Substitutions in a minibinder against a VapC9 PIN-like protein

The target is the VapC9 PIN-like domain-containing protein from Nanoarchaeota.

Target sequence: MQYKILIDSNVFFIPFYYNYDIIEELKLFLNRKDINYVGLYTLRKNIIEIEDKLKSTRSEKSKKLYKLVLDYINKNNINIIETNKNNEKTDRLIVNISLSGDFIVCTQDKNLRYILRKLKVPVIFYSNKELHIIYGN

Starting minibinder sequence: GDEEFYEADKEEFSPDFLESFGPLFPIFAELVRQAKSGDGDAKRQLESFAKTFLTEEELKTFRRVLRRL

A model of the two together, with the target as the first chain:
């Protein structure tokens, strides 16, 4: 089975909040679990939201953070899924896309994790300095 | 955007609103039922879910639909 790993935007902040290279650790984690994957993905809407925050913030600290996050995404060659439905919440799009194929979702959001577990979509999350996976019920 | 638009009032509704909830609908419905029965954890979880998955407009419509169940 080959998965697409769909990464929620809050995951890309982990290196800067916790000094943990989440993308490299995710690749190692997937290999250790013998999980075959075709690539790492995020939504265009996730990128746009970070870019909008970068443009609107007056905090130089936040501006630096958002730039670092965007550079991190680009450096790690994250594939972008185009999203044309601008009226929906991003986490709603993640749910719908994750059901359209063989996806594993990586997210720090507890509500998204709860919903995905009920829908039997595997979820990877960072907790207690390491990665965990839950396959659903 | 700024086109305005239409005068079609977005808050009147979307006939497809319930379908746009898709897989979320049964989960939200169960949480509403639990919250109506007095489950405080379900009520807090529903409020948290509303902020995560629904715009304010969608939440208003979702609550109206659930009252009909």
């Amino acid at each position: 089975m080959q998965y697409k790993i769909l990464i929620d935007s809050n995951v890309f902040f982990i290196p800067f909040y916790y000094n943990y290279d989440i993308i490299e650790e995710l690749k190692l984690f997937l290999n250790r679990k013998d999980i075959n994957y075709v690539g790492l993905y995020t939504l265009r809407k996730n990128i746009i939201e970070i870019e909008d925050k970068l443009k609107s913030t007056r905090s130089e600290k936040s501006k630096k953070l958002y730039k670092l996050v965007l550079d991190y995404i680009n450096k790690n060659n994250i594939n972008i899924i185009e999203t044309n439905k601008n009226n929906e919440k991003t986490d709603r799009l993640i749910v719908n896309i994750s059901l359209s194929g063989d996806f594993i979702v990586c997210t720090q959001d507890k509500n998204l994790r709860y919903i995905l577990r009920k829908l039997k979509v595997p979820v990877i999350f960072y907790s207690n300095k390491e990665l965990h996976i839950i396959y659903g019920n | 955007g700024d086109e305005e638009f239409y005068e079609a009032d977005k808050e009147e509704f979307s006939p497809d609103f319930l379908e746009s909830f898709g897989p979320l609908f049964p989960i939200f419905a169960e949480l509403v039922r639990q919250a109506k029965s007095g489950d405080g954890d379900a009520k807090r979880q529903l409020e948290s879910f509303a902020k995560t998955f629904l715009t304010e407009e969608e939440l208003k419509t979702f609550r109206r639909v659930l009252r009909r169940l």

All structures and effects on binding described here are computed predictions, and none has been tested by experiment.

1. We begin with F53V, which is predicted to be neutral. In the binder's third helix, Phe53 rests against the target's Asp91, Arg92, Asn111, Leu112 and Ile115. The smaller valine keeps only the packing and backbone hydrogen bond with Arg92. Elsewhere, binder Leu24 loses target Ile115 and binder Ser48 loses its backbone bond with Asn111, but binder Phe17 gains Arg92, and binder Ser20 trades its bond with Arg92 for bonds with target Glu88 and Asn96. The gains may offset the losses. The starting design remains the incumbent, our best so far.

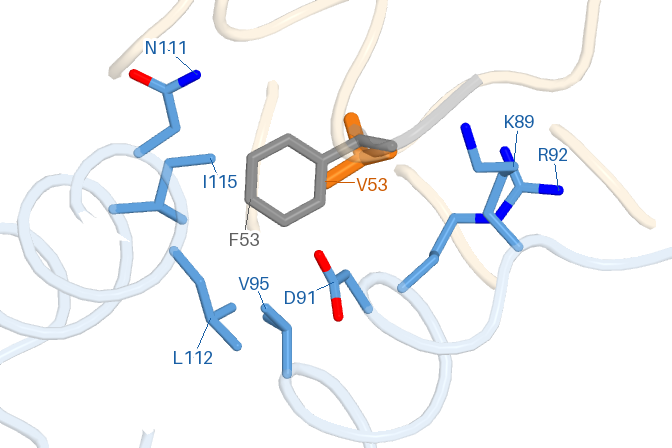
F53V beside target Arg92, Leu112 and Ile115, with the old side chain in gray, the new one in orange and target residues in blue. In every panel, a dashed line is a polar contact in that particular model; the discussion ignores those that don't recur across predictions.

2. At the same position, F53Y ranks lower than the incumbent. Tyrosine adds only a hydroxyl to the ring, yet the binder can no longer be placed on the target with confidence. The original phenylalanine lies against target Leu112 and Ile115, so one possible reason is that a polar tip is costly to bury among these nonpolar side chains.

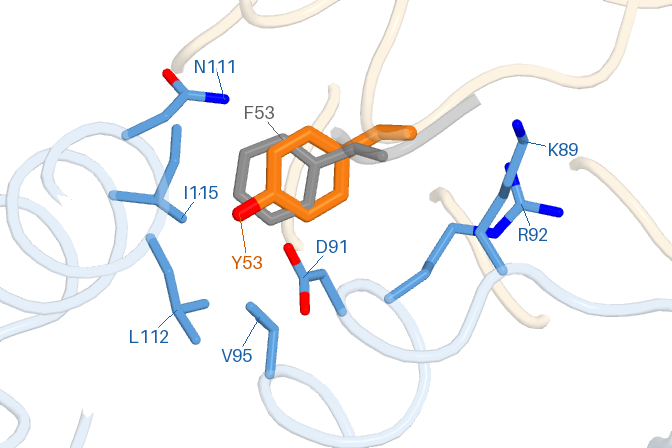
F53Y with target Asp91, Arg92, Leu112 and Ile115.

3. The substitution S48D, also in the third helix, is predicted to be neutral and is not kept. Binder Ser48 hydrogen bonds with target Asn111, whereas aspartate only grazes it. Meanwhile, binder Phe17 and Thr55 pick up target Arg92 and Lys89 respectively, and the backbone bond of binder Ser20 moves from target Arg92 to Asn96. The serine's bonds appear dispensable, at least when other contacts form.

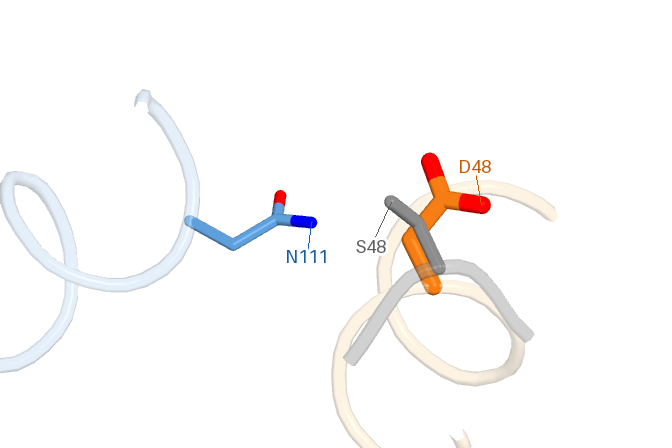
S48D next to target Asn111.

4. With F53N, the design ranks far lower. The broad contact between binder Phe53 and the target gives way to a complex too uncertain to interpret. Asparagine is short and polar, and is presumably a poor partner for the hydrocarbon surface of target Leu112 and Ile115. Valine is also small and is tolerated, so size alone is unlikely to be the explanation.

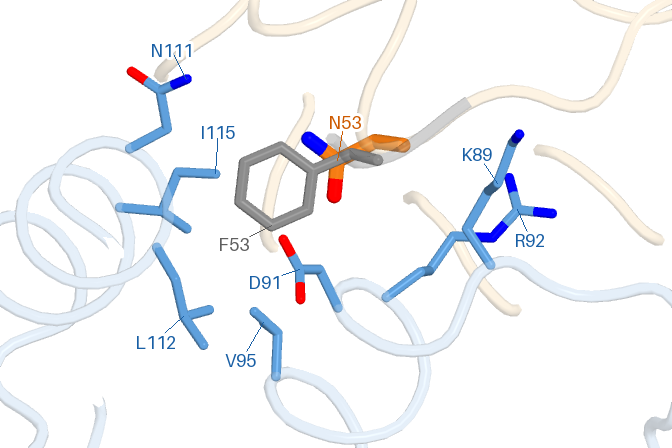
F53N with target Arg92, Asn111, Leu112 and Ile115.

5. Next comes K51S, which ranks level with the incumbent and does not replace it. Lys51, in the binder's third helix, makes a backbone hydrogen bond with target Lys89, and serine preserves it, suggesting that the long side chain adds little. Binder Phe17 again gains target Arg92, and binder Ser20 exchanges Arg92 for target Glu88 and Asn96, with no net predicted benefit.

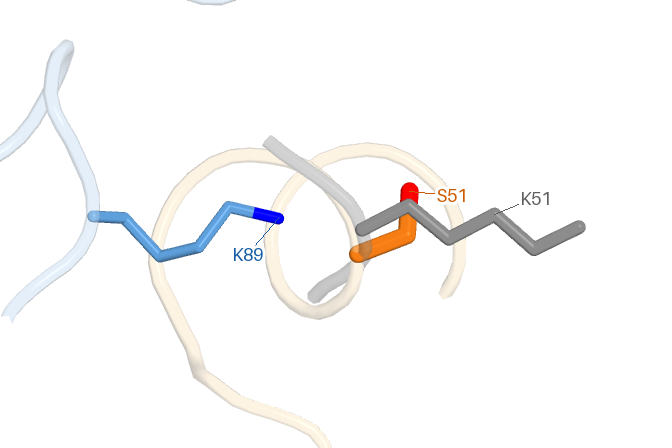
K51S beside target Lys89.

6. Reversing the charge with K51D is also predicted to be neutral. One might expect aspartate to attract target Lys89, but the model shows the same backbone bond and no salt bridge. Binder Phe17 gains target Arg92, and binder Ser20 shifts to target Asn96. Positive, uncharged and negative side chains thus fare alike here, and the incumbent keeps its lysine.

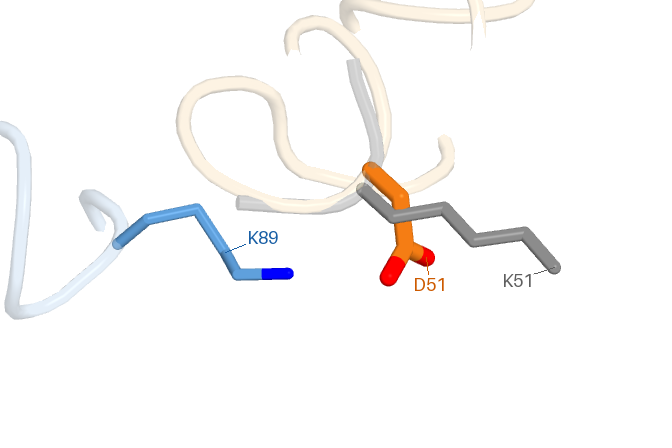
K51D beside target Lys89.

7. In the second helix, F21W leaves the ranking essentially unchanged. Binder Phe21 only brushes target Arg92, and the larger tryptophan does no more. The extra aromatic surface apparently finds nothing further to cover, and the substitution is not carried forward.

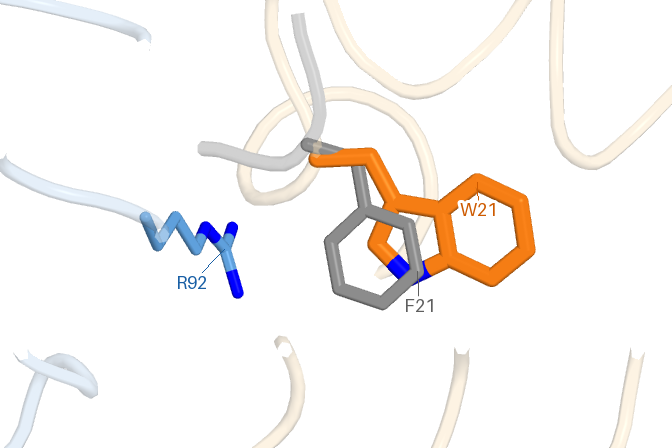
F21W near target Arg92.

8. This round tests F53W, which is predicted to impair binding. Where phenylalanine fits among target Asp91, Arg92, Asn111, Leu112 and Ile115, tryptophan yields no reliable arrangement of the two proteins. Its double ring may be too large or awkwardly shaped for the site. Taken with tyrosine, it suggests that being aromatic is not enough.

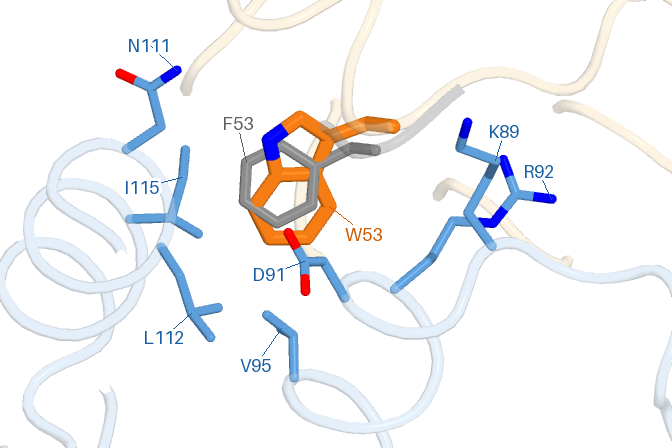
F53W with target Asp91, Arg92, Asn111 and Ile115.

9. One helical turn away, F49L ranks far higher and becomes the incumbent. Binder Phe49 lies against target Asn111, Tyr114 and Ile115, and leucine keeps those same partners. What is new is that the neighboring binder Phe53 now also reaches target Val95. A smaller, more flexible nonpolar side chain may let the third helix settle more snugly, although so modest a change in contacts does not fully explain so large a gain.

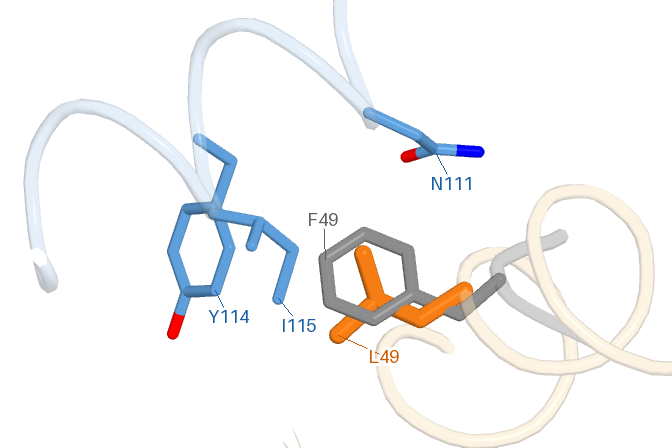
F49L against target Asn111, Tyr114 and Ile115.

10. On the design carrying Leu49, Q45Y is predicted to be deleterious. Gln45, in the binder's third helix, leans on target Tyr114. A tyrosine could in principle stack with that ring, but in the model it makes no consistent contact with the target. The slimmer, flexible glutamine seems better able to reach this surface, and it stays.

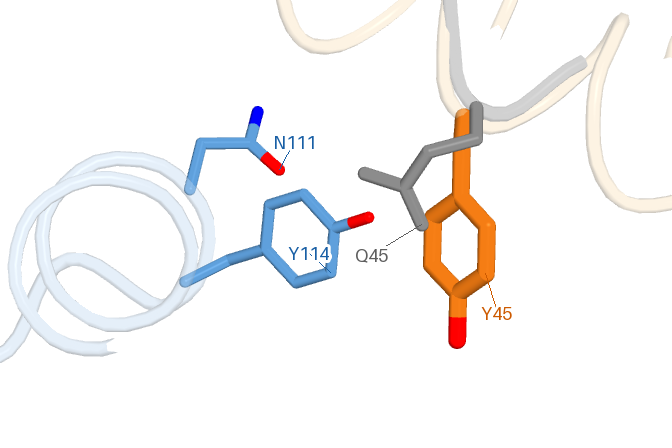
Q45Y near target Asn111 and Tyr114.

11. The substitution F53S ranks lower than the incumbent. The extensive packing of binder Phe53, which now includes target Val95, shrinks to glancing contacts with target Lys89, Arg92 and Ile115. The neighbors suffer too: binder Lys51 loses its backbone bond with Lys89, and binder Thr52 no longer packs against target Asp91 and Asn111. Serine probably leaves the site underfilled and loosens this end of the helix.

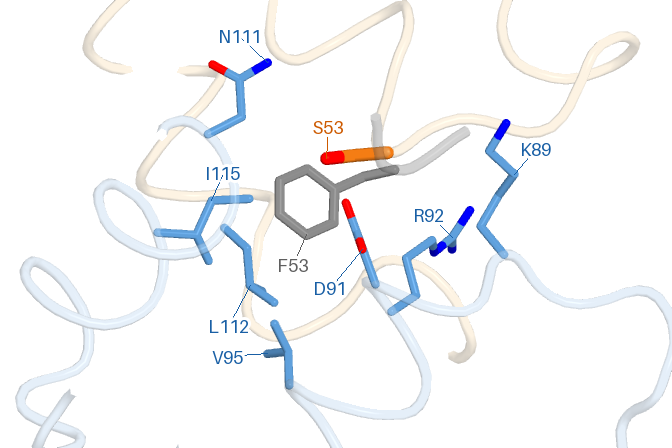
F53S with target Lys89, Arg92, Val95 and Ile115.

12. Introducing proline with L49P is predicted to impair binding severely. Binder Leu49 sits against target Asn111, Tyr114 and Ile115, while the variant has no trustworthy bound structure. Proline lacks the amide hydrogen that a helix uses for its internal bonds, so it plausibly distorts the segment that also presents binder Thr52 and Phe53.

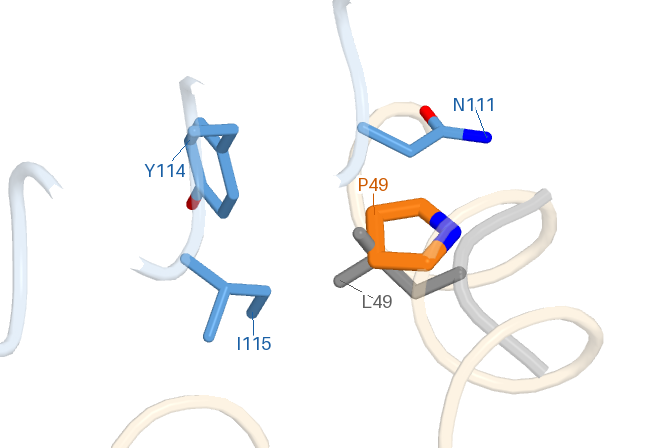
L49P with target Asn111, Tyr114 and Ile115.

13. At the adjacent position, S48Y ranks far lower. The hydrogen bonds from binder Ser48 to target Asn111 disappear, leaving tyrosine in only marginal contact. Aspartate gives up those bonds without penalty in round 3, so their loss is an incomplete explanation. The bulk of the ring may be the difficulty, or the bonds may matter more now that Leu49 is present.

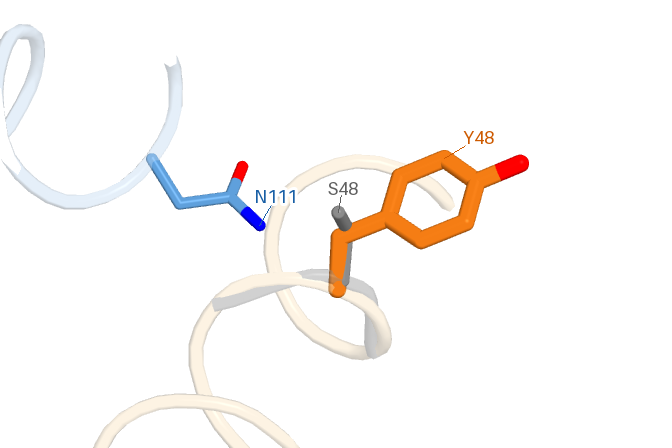
S48Y next to target Asn111.

14. Back in the second helix, G22A is predicted to improve binding, and it joins F49L in the incumbent. Neither glycine nor alanine has a steady contact with the target, so direct contacts do not explain the result. Alanine favors a helical backbone much more than glycine does, and it may steady the stretch that carries binder Pro23, Leu24 and Ile27 to the interface.

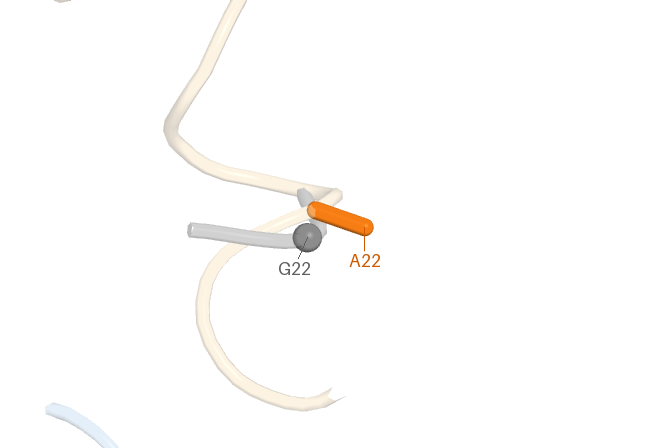
G22A on the binder, with no target residue close enough to be drawn.

15. We now revisit F53Y on the G22A/F49L background, where it is predicted to be strongly deleterious. This time there is a structure to read. Tyrosine retains target Asp91, Arg92, Val95 and Ile115 but loses Asn111 and Leu112. Binder Thr52 also loses its packing with Asn111, and binder Lys51 its bond with target Lys89. Binder Leu24 shifts from Val95 to Arg92 and Ile115, and binder Gln45 gains a hydrogen bond with Asn111, evidently without making up the difference. Making room for the hydroxyl seems to disturb the seating of the helix.

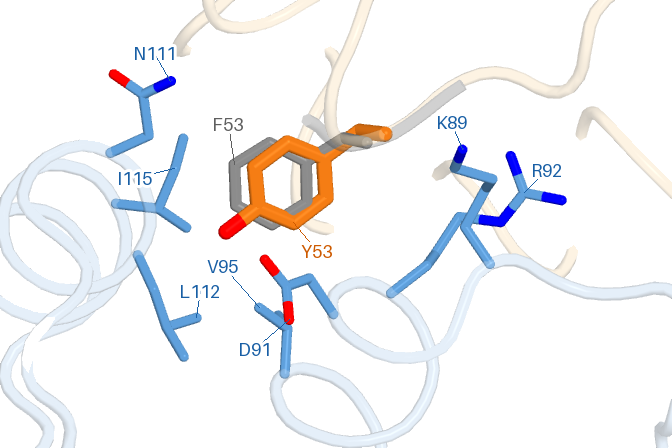
F53Y with target Val95, Asn111, Leu112 and Ile115.

16. The charge reversal D16K is predicted to be neutral. Asp16, in the binder's second helix, has no lasting contact with the target, and the longer lysine just skims target Asn86. The position is probably too peripheral for its charge to matter much, and the incumbent stands.

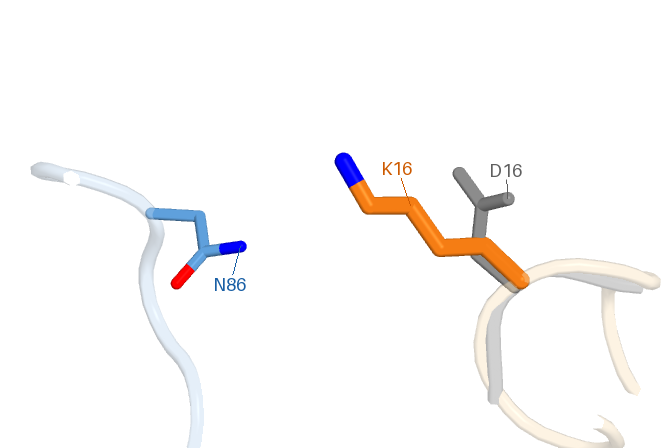
D16K near target Asn86.

17. In the first helix, D9L is predicted to be beneficial and is carried forward. Neither the binder's Asp9 nor its replacement makes a steady contact with the target, but binder Leu24 gains packing against target Arg92 and Ile115. The effect therefore looks indirect. Leucine is a better helix former than aspartate and may firm up the binder's fold, helping to position the second helix.

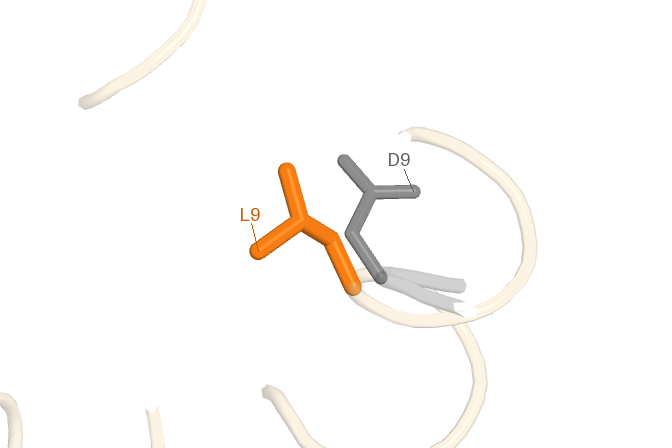
D9L on the binder, with no target residue close enough to be drawn.

The best design overall is D9L/G22A/F49L, which ranks far higher than the start and has a confidently predicted interface.

Final sequence: GDEEFYEALKEEFSPDFLESFAPLFPIFAELVRQAKSGDGDAKRQLESLAKTFLTEEELKTFRRVLRRL

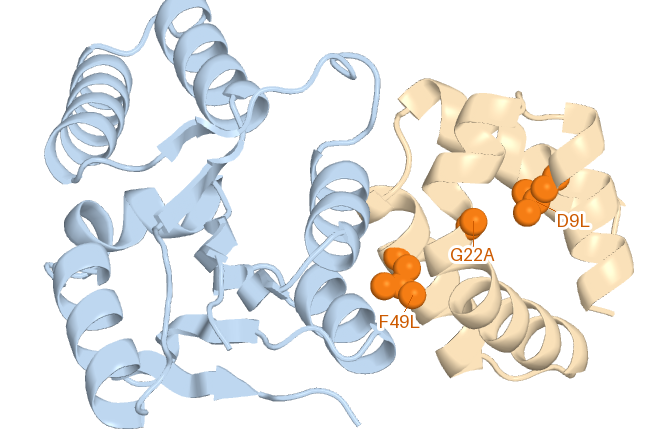
The whole final complex, with the target in pale blue, the binder in pale orange and the side chains that differ from the start as orange spheres.

So what does this target want from a binder? The predictions favor well-fitted nonpolar side chains on the third helix. Binder Phe53 is central, covering target Val95, Leu112 and Ile115 along with Asp91, Arg92 and Asn111. Among its replacements, only valine holds level, and that is on the starting background. At binder position 49, leucine is much preferred to phenylalanine against target Asn111, Tyr114 and Ile115. The second helix extends this nonpolar surface, placing binder Pro23 on target Leu99, binder Leu24 on target Arg92, Val95 and Ile115, and binder Ile27 on target Ile115, Lys118 and Leu119, though these positions are not varied here.

Around that core, the favored design keeps small polar residues, binder Ser48 and Thr52, hydrogen bonded to target Asn111, with binder Gln45 against target Tyr114 and binder Thr55 against target Lys89. Target Arg92 receives packing from binder Phe17, a hydrogen bond from binder Ser20 and a salt bridge from binder Glu58, although no round isolates their contributions.

The predictions argue against polar side chains or larger rings at binder position 53, proline at 49, and tyrosine at 45 or 48. They are indifferent to the substitutions tried at 16, 21 and 51. Finally, they favor alanine at 22 and leucine at 9, helix-forming residues that may support the interface without directly engaging the target.